# Fitting a nanobody to a YafQ family toxin

The surface this nanobody covers on its target, a bacterial YafQ family toxin from a type II toxin-antitoxin system, spans helices and neighboring strands. It mixes aromatic and aliphatic side chains with charged ones, most of them positive.

Target sequence: MMKIRFKKSFWKYYAKLTSKQRKAVDRAIVIFRKDPFSPKLRNHSLRGKLSDERSIVAGYDLRIIFREEGGYCLVIMITVGTHDEVYK

Starting binder sequence: DVQLVESGGGLVQPGGSLRLSCAYSGSIDIAVVMDWYRQAPGKERELVAGIFLYDEDDADSTNYADSVKGRFTISRDSAKNTVYLQMNSLKPEDTAVYYCNARSRLFALKPNYWGQGTQVTVSS

Structure prediction before any mutation:
Amino acid sequence: MMKIRFKKSFWKYYAKLTSKQRKAVDRAIVIFRKDPFSPKLRNHSLRGKLSDERSIVAGYDLRIIFREEGGYCLVIMITVGTHDEVYK
Amino acid sequence: DVQLVESGGGLVQPGGSLRLSCAYSGSIDIAVVMDWYRQAPGKERELVAGIFLYDEDDADSTNYADSVKGRFTISRDSAKNTVYLQMNSLKPEDTAVYYCNARSRLFALKPNYWGQGTQVTVSS
Repeated sequence: MMKIRFKKSFWKYYAKLTSKQRKAVDRAIVIFRKDPFSPKLRNHSLRGKLSDERSIVAGYDLRIIFREEGGYCLVIMITVGTHDEVYK
Repeated sequence: DVQLVESGGGLVQPGGSLRLSCAYSGSIDIAVVMDWYRQAPGKERELVAGIFLYDEDDADSTNYADSVKGRFTISRDSAKNTVYLQMNSLKPEDTAVYYCNARSRLFALKPNYWGQGTQVTVSS
């Protein structure tokens, strides 16, 4: 069973989201728990110096950055934000 | 579904100690917060202590009601699927039914699970 853990940084940015944005993020996490490779999520690796981090779509301009261990046995949700905020 | 079962209550003298256990079964939802509440006769249910999990590199986040700070400690044993409330220096005013609660920290996920409660009585 997949364990999902959250960094303090995730909660910091999550608290700044609007109610609608939080609902979209929550829905993406529910989809992710069922199937992290659901086409709706567009799960992909980040390029460059963040090579062990991955991204999923979590709403209109929103992304969650995460890493996984042991073939998704453990997932660490690192941060959430707009495309420009998370890809800087 | 999740079931929560409290144990460890009983009769104890003032100044004594008890350890409550909350065993949980099933899949607890994402971003779990585990709380202990208590309710004395004729009073509203009040939060006693809570714990939620972060990344393993961060310490668990705990919080306590002012009336129990320094006397009660909440902890978790993930291998046993159990949350504990260590209660030291017990006072008659700690007499109550103690309830375990599990909830999600995610805004839109709202299953909120309660145990049946365990009686703690502090009496000379």

Numbering is sequential along each chain and follows no antibody scheme. The target's helices present Lys8, Trp11, Tyr14, Asp26, Ile29, Val30 and Arg33, while its strands present Lys3 through Phe6, Leu74 and Ile76. The binder's three variable loops are CDR1, CDR2 and CDR3.

All structures and outcomes here are computed predictions, with nothing measured in a laboratory. Each mutant is made from the baseline, the best binder so far, and its substitutions carry forward only if it does better.

## Mutant 1

Could leucine 106 to valine, in CDR3, give the binder a tighter predicted hold on the target?

Prediction: No, a looser hold. Leu106 rests against the target's Trp11, Tyr14, Asp26 and Ile29, whereas the mutant cannot be placed reliably. Valine is shorter and branches nearer the backbone, so it probably fills this patch less well.

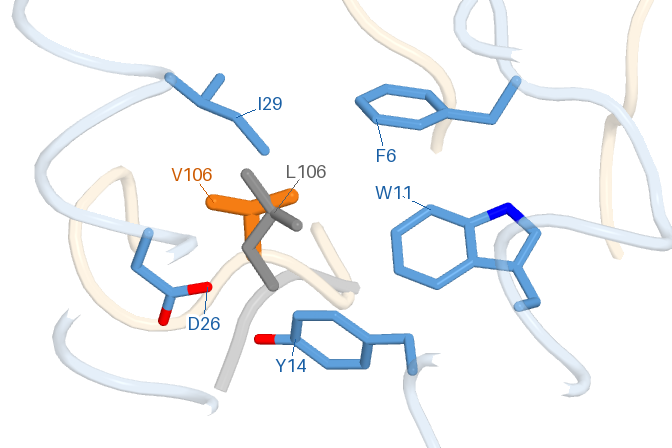
Leucine 106 to valine, with the old side chain gray, the new one orange, and target Phe6, Trp11, Tyr14, Asp26 and Ile29 blue. These views use one predicted model apiece and draw its polar contacts as dashes; the description keeps to bonds found in a majority of the models.

## Mutant 2

Do arginine 105 to isoleucine, phenylalanine 107 to tryptophan and leucine 109 to phenylalanine, all in CDR3, improve modelled affinity?

Prediction: No, affinity drops. In the baseline, Arg105 lies against target Trp11, Leu109 meets target Val30, and the Phe107 backbone hydrogen-bonds to target Tyr14 and Asp26. The mutant has no dependable placement. Larger rings may crowd the loop, but no single substitution can be blamed.

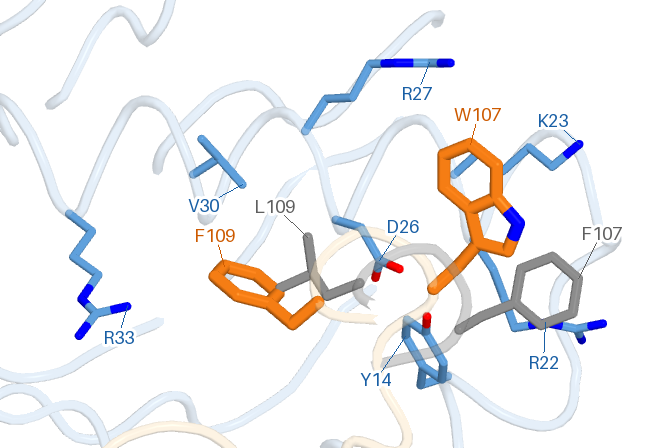
Phenylalanine 107 to tryptophan and leucine 109 to phenylalanine, near target Tyr14, Arg22, Asp26 and Val30.

## Mutant 3

In what direction, if any, would alanine 108 to serine, in CDR3, move computed binding?

Prediction: Upward, making this the baseline. Ala108 touches target Lys23 and Asp26, with a backbone hydrogen bond to the latter. Serine loses the Lys23 contact but keeps that bond and adds another to Asp26. A small hydroxyl beside a carboxylate is the likely source of the gain.

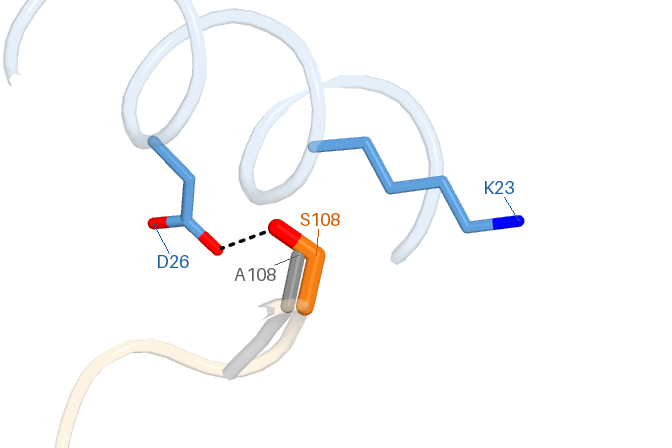
Alanine 108 to serine, beside target Lys23 and Asp26.

## Mutant 4

Is the mutant with alanine 31 to methionine, in CDR1, predicted to be the better binder?

Prediction: No, worse. Ala31 nestles against target Phe6 and Trp11, while methionine finds no lasting partner, perhaps for lack of room. New contacts from binder Val32 to those two rings, and from binder Asp29 to target Lys3, do not compensate.

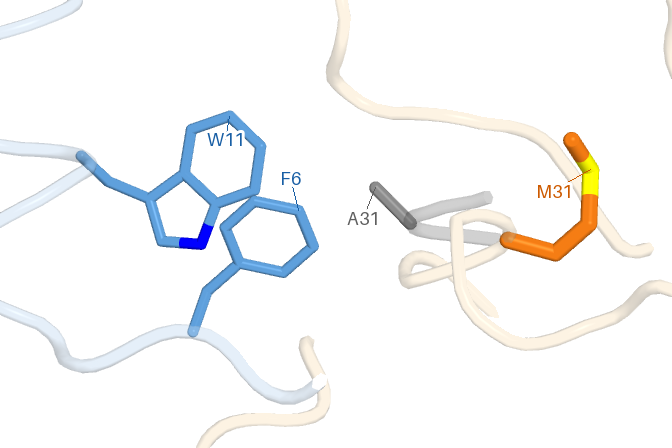
Alanine 31 to methionine, beside target Phe6 and Trp11.

## Mutant 5

Could valine 32 to asparagine in CDR1, with aspartate 55 to serine and aspartate 58 to glutamate in CDR2, tighten the modelled hold?

Prediction: Yes, a tighter hold, and all three join the baseline. The old residues at most graze the target. Now Asn32 meets target Trp11, while Ser55 touches target Ile76 and bonds backbone to backbone with target Phe6. The longer Glu58 forms a salt bridge with target Lys7 and a hydrogen bond to the backbone of target Lys8.

Binder Asp29 and Tyr54 also gain contacts, while binder Ala31 loses its own. Engaging CDR2 plausibly helps, though the credit belongs to the group.

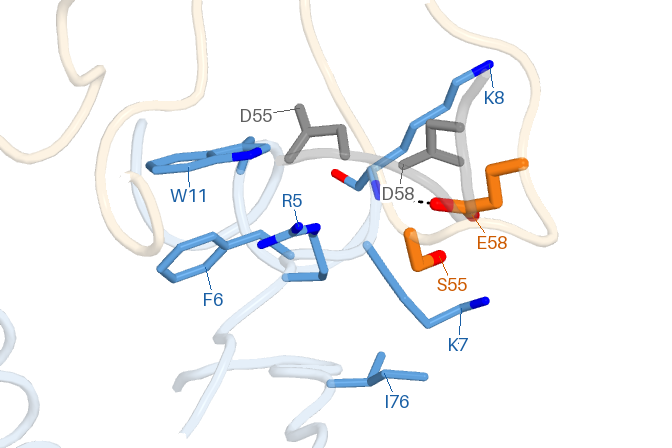
Aspartate 58 to glutamate and aspartate 55 to serine, near target Phe6, Lys7, Lys8 and Ile76.

## Mutant 6

Can you tell whether asparagine 32 to glycine, serine 55 to phenylalanine and arginine 105 to threonine, one in each loop, improve predicted affinity?

Prediction: Affinity drops sharply. Asn32 and Arg105 both touch target Trp11 in the baseline, and Ser55 pairs with the target strand at Phe6. No trustworthy complex emerges for the mutant. A ring might obstruct that pairing while the smaller residues uncover Trp11.

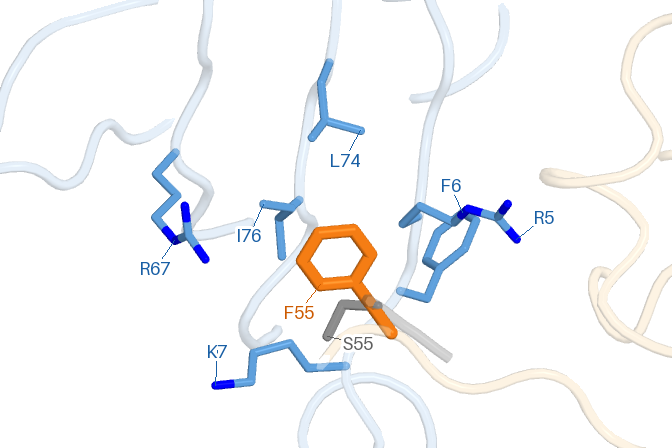
Serine 55 to phenylalanine, near target Arg5, Phe6, Lys7 and Ile76.

## Mutant 7

Which way, if any, would alanine 59 to glutamine, in CDR2, move expected binding?

Prediction: It stays about where it is, so alanine remains. Both residues hydrogen-bond to target Lys8 through their backbone, which presumably makes the side chain less important.

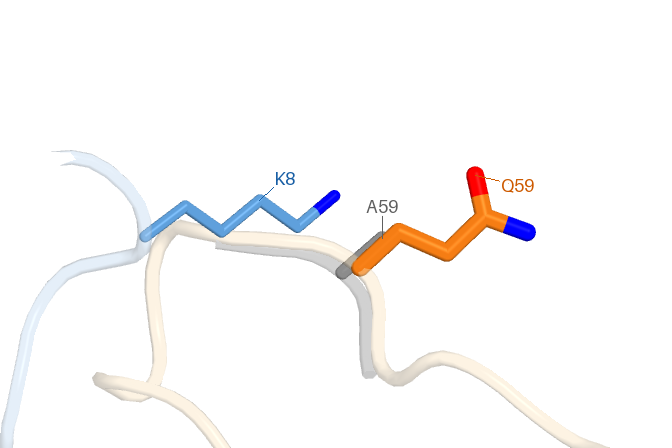
Alanine 59 to glutamine, beside target Lys8.

## Mutant 8

Is a better binder predicted from aspartate 29 to valine in CDR1, with arginine 105 to leucine and leucine 109 to valine in CDR3?

Prediction: No, a worse one. Val29 adds contacts with target Met2 and Ile4 but gives up the salt bridge to target Arg33. Leu105 still meets target Trp11, while the shorter Val109 only brushes target Asp26 and Val30. The lost charge pair and reduced reach may both matter.

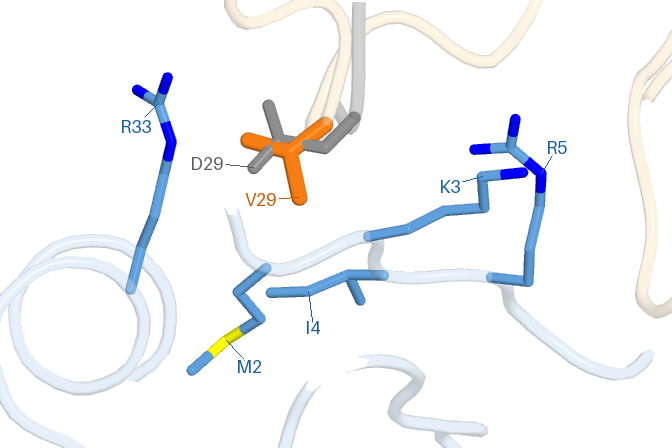
Aspartate 29 to valine, near target Met2, Lys3, Ile4 and Arg33.

## Mutant 9

Could phenylalanine 52 to glutamate and leucine 53 to isoleucine in CDR2, with phenylalanine 107 to serine in CDR3, give a tighter computed hold?

Prediction: Yes, and the baseline takes all three. Glu52 scarcely reaches target Trp11, but Ile53 settles against target Arg5, whereas leucine only skims target Phe6. Ser107 sheds the ring's packing, keeps the backbone bonds to target Tyr14 and Asp26, and adds a hydrogen bond to Tyr14. The ring therefore seems dispensable. The gain comes despite binder Glu58 losing its salt bridge.

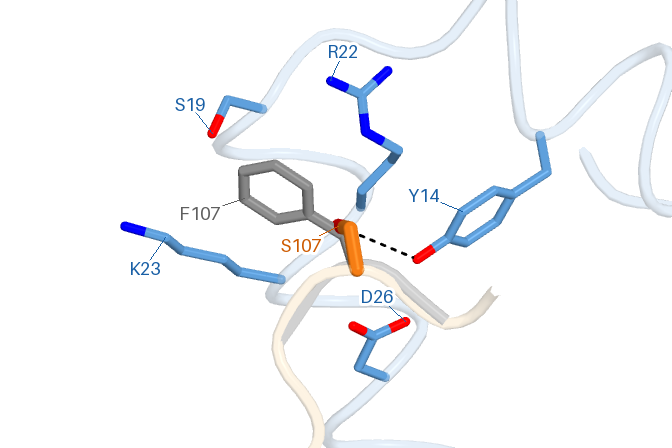
Phenylalanine 107 to serine, near target Tyr14, Ser19, Arg22, Lys23 and Asp26.

## Mutant 10

Does asparagine 32 to phenylalanine, in CDR1, improve the binder's expected affinity?

Prediction: No, affinity falls steeply. Asn32 by now only grazes target Trp11, and phenylalanine makes no persistent contact. Binder Leu106 loses target Phe6, although binder Glu58 regains its salt bridge. The ring may disturb neighboring loops, but the contacts do not fully explain so large a loss.

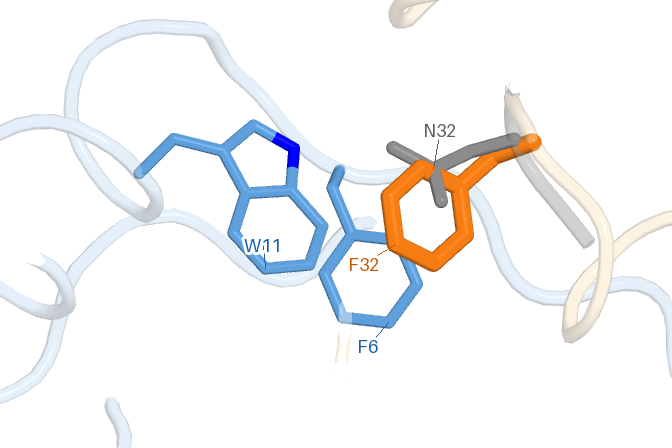
Asparagine 32 to phenylalanine, near target Phe6 and Trp11.

## Mutant 11

In what direction, if any, would glutamate 56 to glutamine, in CDR2, move modelled binding?

Prediction: No clear direction, and the baseline stands. Glu56 has no stable target partner, and glutamine merely skims target Leu74 and Ile76. The charge here appears to matter little.

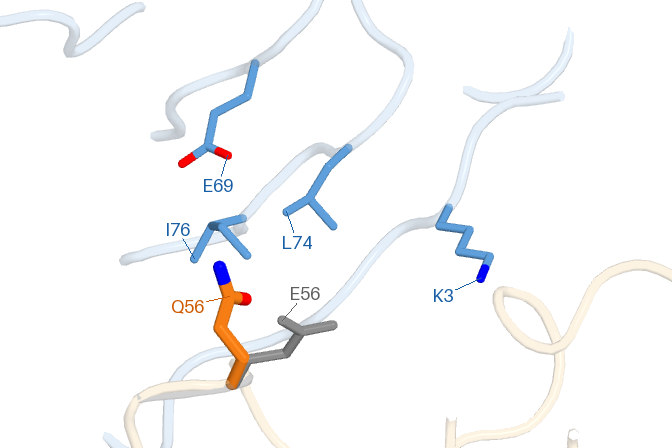
Glutamate 56 to glutamine, near target Lys3, Glu69, Leu74 and Ile76.

## Mutant 12

Is the mutant combining isoleucine 30 to threonine, glutamate 58 to aspartate and leucine 109 to arginine, across all three loops, predicted to bind better?

Prediction: No, worse. Thr30 loses isoleucine's packing against target Ile4 and Arg33, and Arg109 loses leucine's against target Val30. Asp58 preserves glutamate's contacts and restores the salt bridge to target Lys7, so the two lost hydrophobic residues are the likelier cause.

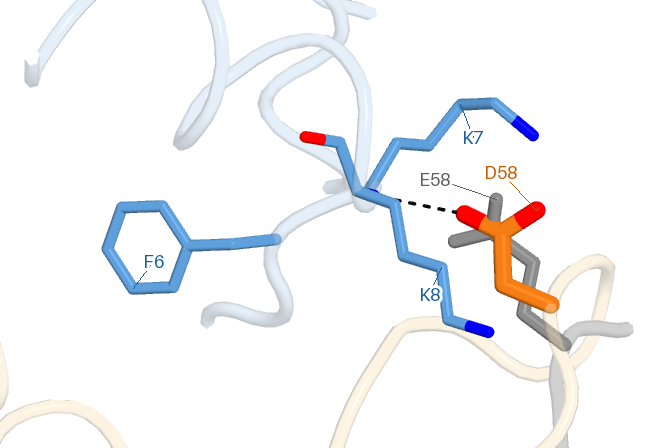
Glutamate 58 to aspartate, near target Phe6, Lys7 and Lys8.

## Mutant 13

Could isoleucine 53 to leucine, a reversion in CDR2, tighten the predicted hold?

Prediction: No, the hold loosens. Close packing against target Arg5 fades to a light touch, and binder framework Arg76 comes near that same positive residue, possibly repelling it. The return of binder Glu58's salt bridge does not offset this. The lone reversion suggests that isoleucine's shape contributes to the gain in mutant 9.

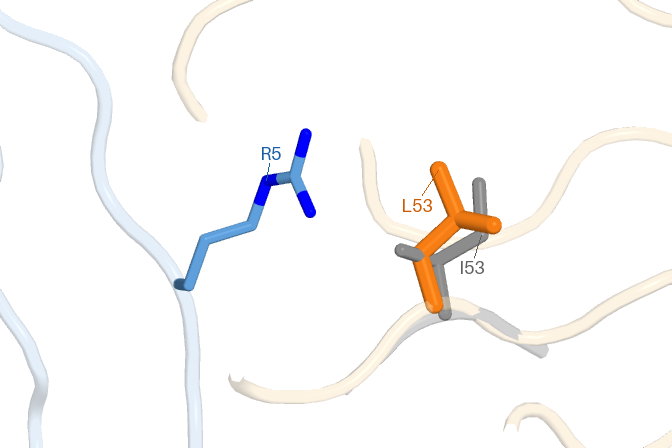
Isoleucine 53 to leucine, beside target Arg5.

## Mutant 14

Would aspartate 29 to glutamine, serine 55 to glutamate and leucine 106 to histidine, one per loop, improve computed affinity?

Prediction: No, affinity drops greatly. In the baseline, Asp29 pairs with target Arg33, Ser55 bonds to target Phe6, and Leu106 sits among the target's aromatic rings. The mutant's placement is uncertain. It may suffer from a lost salt bridge, a crowded strand or a polar ring in a largely hydrophobic patch.

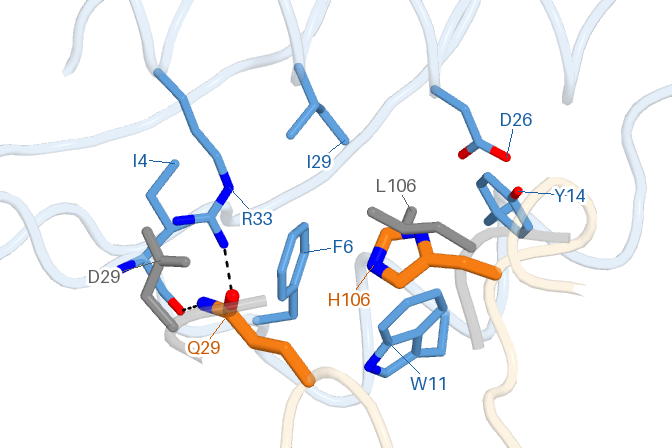
Leucine 106 to histidine and aspartate 29 to glutamine, near target Phe6, Trp11, Tyr14 and Arg33.

## Mutant 15

Which way, if any, would isoleucine 30 to leucine in CDR1 and glutamate 56 to proline in CDR2 move predicted binding?

Prediction: Upward, and both enter the baseline. Leu30 retains the contacts with target Ile4 and Arg33. Pro56 lays its nonpolar ring against target Leu74 and Ile76, which neither glutamate nor glutamine engages firmly. Target Lys7 also gains packing from binder Ser55 and a salt bridge from binder Glu58. Proline may steady the loop, though its effect is not isolated.

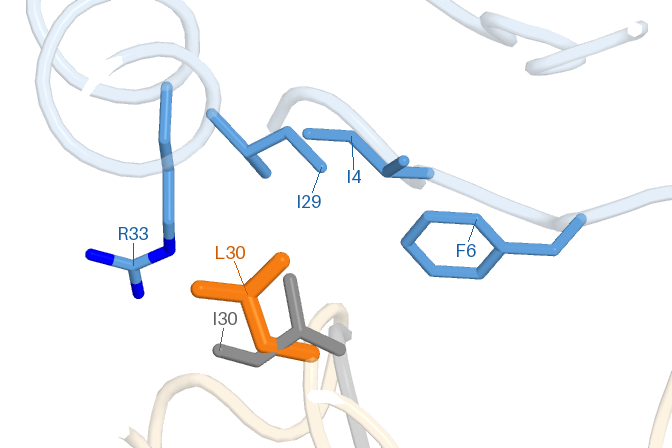
Isoleucine 30 to leucine, near target Ile4, Phe6, Ile29 and Arg33.

## Mutant 16

Are arginine 105 to tryptophan, leucine 106 to asparagine and serine 107 to asparagine, in CDR3, predicted to make a better binder?

Prediction: No, a far worse one. Trp105 still touches target Trp11. Asn106 hydrogen-bonds to target Tyr14 and Asp26 but abandons target Phe6, Trp11 and Ile29. Asn107 disengages, binder Ser108 loses its backbone bond to Asp26, and binder Ser27 and Pro56 each lose a contact. New polar bonds apparently do not make up for the lost packing and backbone bonds.

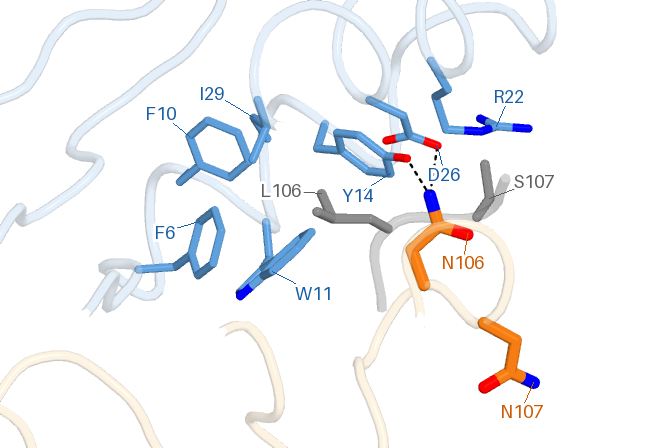
Leucine 106 to asparagine and serine 107 to asparagine, near target Phe6, Trp11, Tyr14 and Asp26.

## Mutant 17

Could leucine 30 to glutamate in CDR1, with leucine 106 to glutamate and serine 108 to arginine in CDR3, give a tighter modelled hold?

Prediction: No, a much looser hold. The binder sits differently, losing both leucines' packing and Ser108's bonds to target Asp26. Glu30 has no consistent partner, Glu106 just brushes target Arg47, and Arg108 bonds to that residue's backbone. The original site probably cannot accommodate these three charges together.

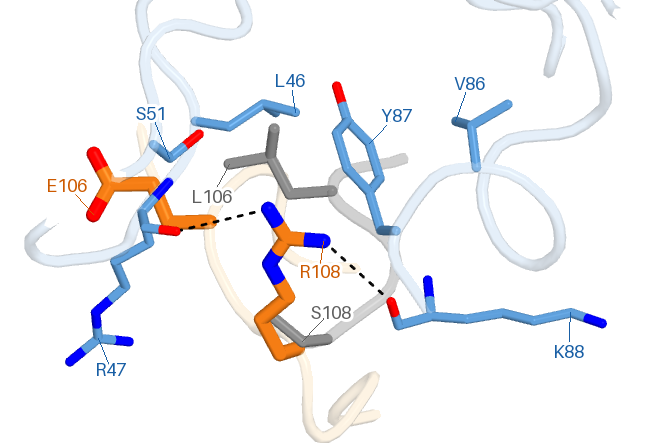
Leucine 106 to glutamate and serine 108 to arginine, with the old binder laid onto the new pose, near target Leu46, Arg47 and Tyr87.

## Mutant 18

Can you tell whether aspartate 29 to glycine, serine 55 to threonine and serine 107 to asparagine, one in each loop, improve expected affinity?

Prediction: Affinity is about steady, so the baseline stays. Gly29 forfeits the salt bridge to target Arg33. Thr55 trades the backbone bond with target Phe6 for broader packing, and binder Pro56 and Asp57 each lose an interaction. Asn107 keeps the backbone bonds to target Tyr14 and Asp26 and switches its side-chain bond to target Arg22, while binder Leu30 reaches target Ile29.

Gains and losses seem to cancel. Asn107 is tolerated here, so it is unlikely to explain mutant 16 alone.

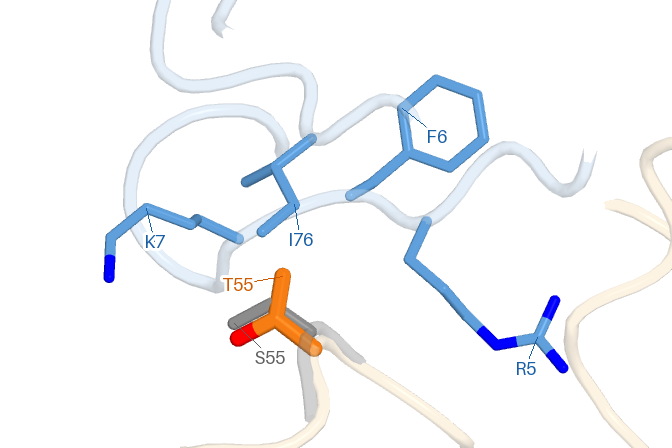
Serine 55 to threonine, near target Arg5, Phe6, Lys7 and Ile76.

## The resulting design

Mutant 15 is the best overall and is predicted to bind far better than the start, with a confidently modelled interface. Its accumulated substitutions give Leu30, Asn32, Glu52, Ile53, Ser55, Pro56, Glu58, Ser107 and Ser108.

Final binder sequence: DVQLVESGGGLVQPGGSLRLSCAYSGSIDLANVMDWYRQAPGKERELVAGIEIYSPDEADSTNYADSVKGRFTISRDSAKNTVYLQMNSLKPEDTAVYYCNARSRLSSLKPNYWGQGTQVTVSS

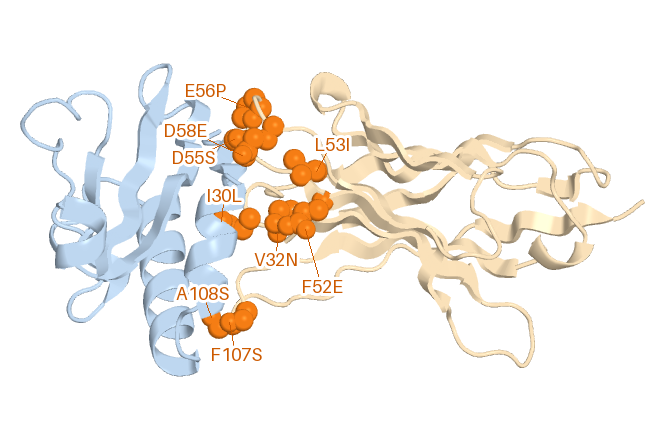
The whole final complex, with the target pale blue, the binder pale orange and the side chains that differ from the start as orange spheres.

## What this target wants from a binder

In CDR3, the predictions favor leucine at 106, filling the patch formed by target Phe6, Trp11, Tyr14 and Ile29. Beside it, they favor hydrogen bonds to target Tyr14 and Asp26, made by serine at 108 and by the backbone at 107, where the side chain has more latitude. Binder Arg105 and Leu109 cover target Trp11 and Val30, although neither is tested alone.

In CDR2, the favored arrangement follows the target's strands: isoleucine at 53 against Arg5, a small hydroxyl residue at 55 beside Phe6, proline at 56 over Leu74 and Ile76, and an acid at 58 near Lys7 and Lys8. In CDR1, it places an aliphatic residue at 30 against target Ile4 and Arg33. Of these, only position 53 is supported by a single substitution. Salt bridges from binder positions 29 and 58 suit this positive surface, but each can be absent from a design with good predicted binding.

The predictions argue against bulky residues at binder positions 31 and 32, and against shortening Leu106. They also disfavor combinations that make 30 or 106 polar, put a large side chain at 55, or replace the leucine at 109.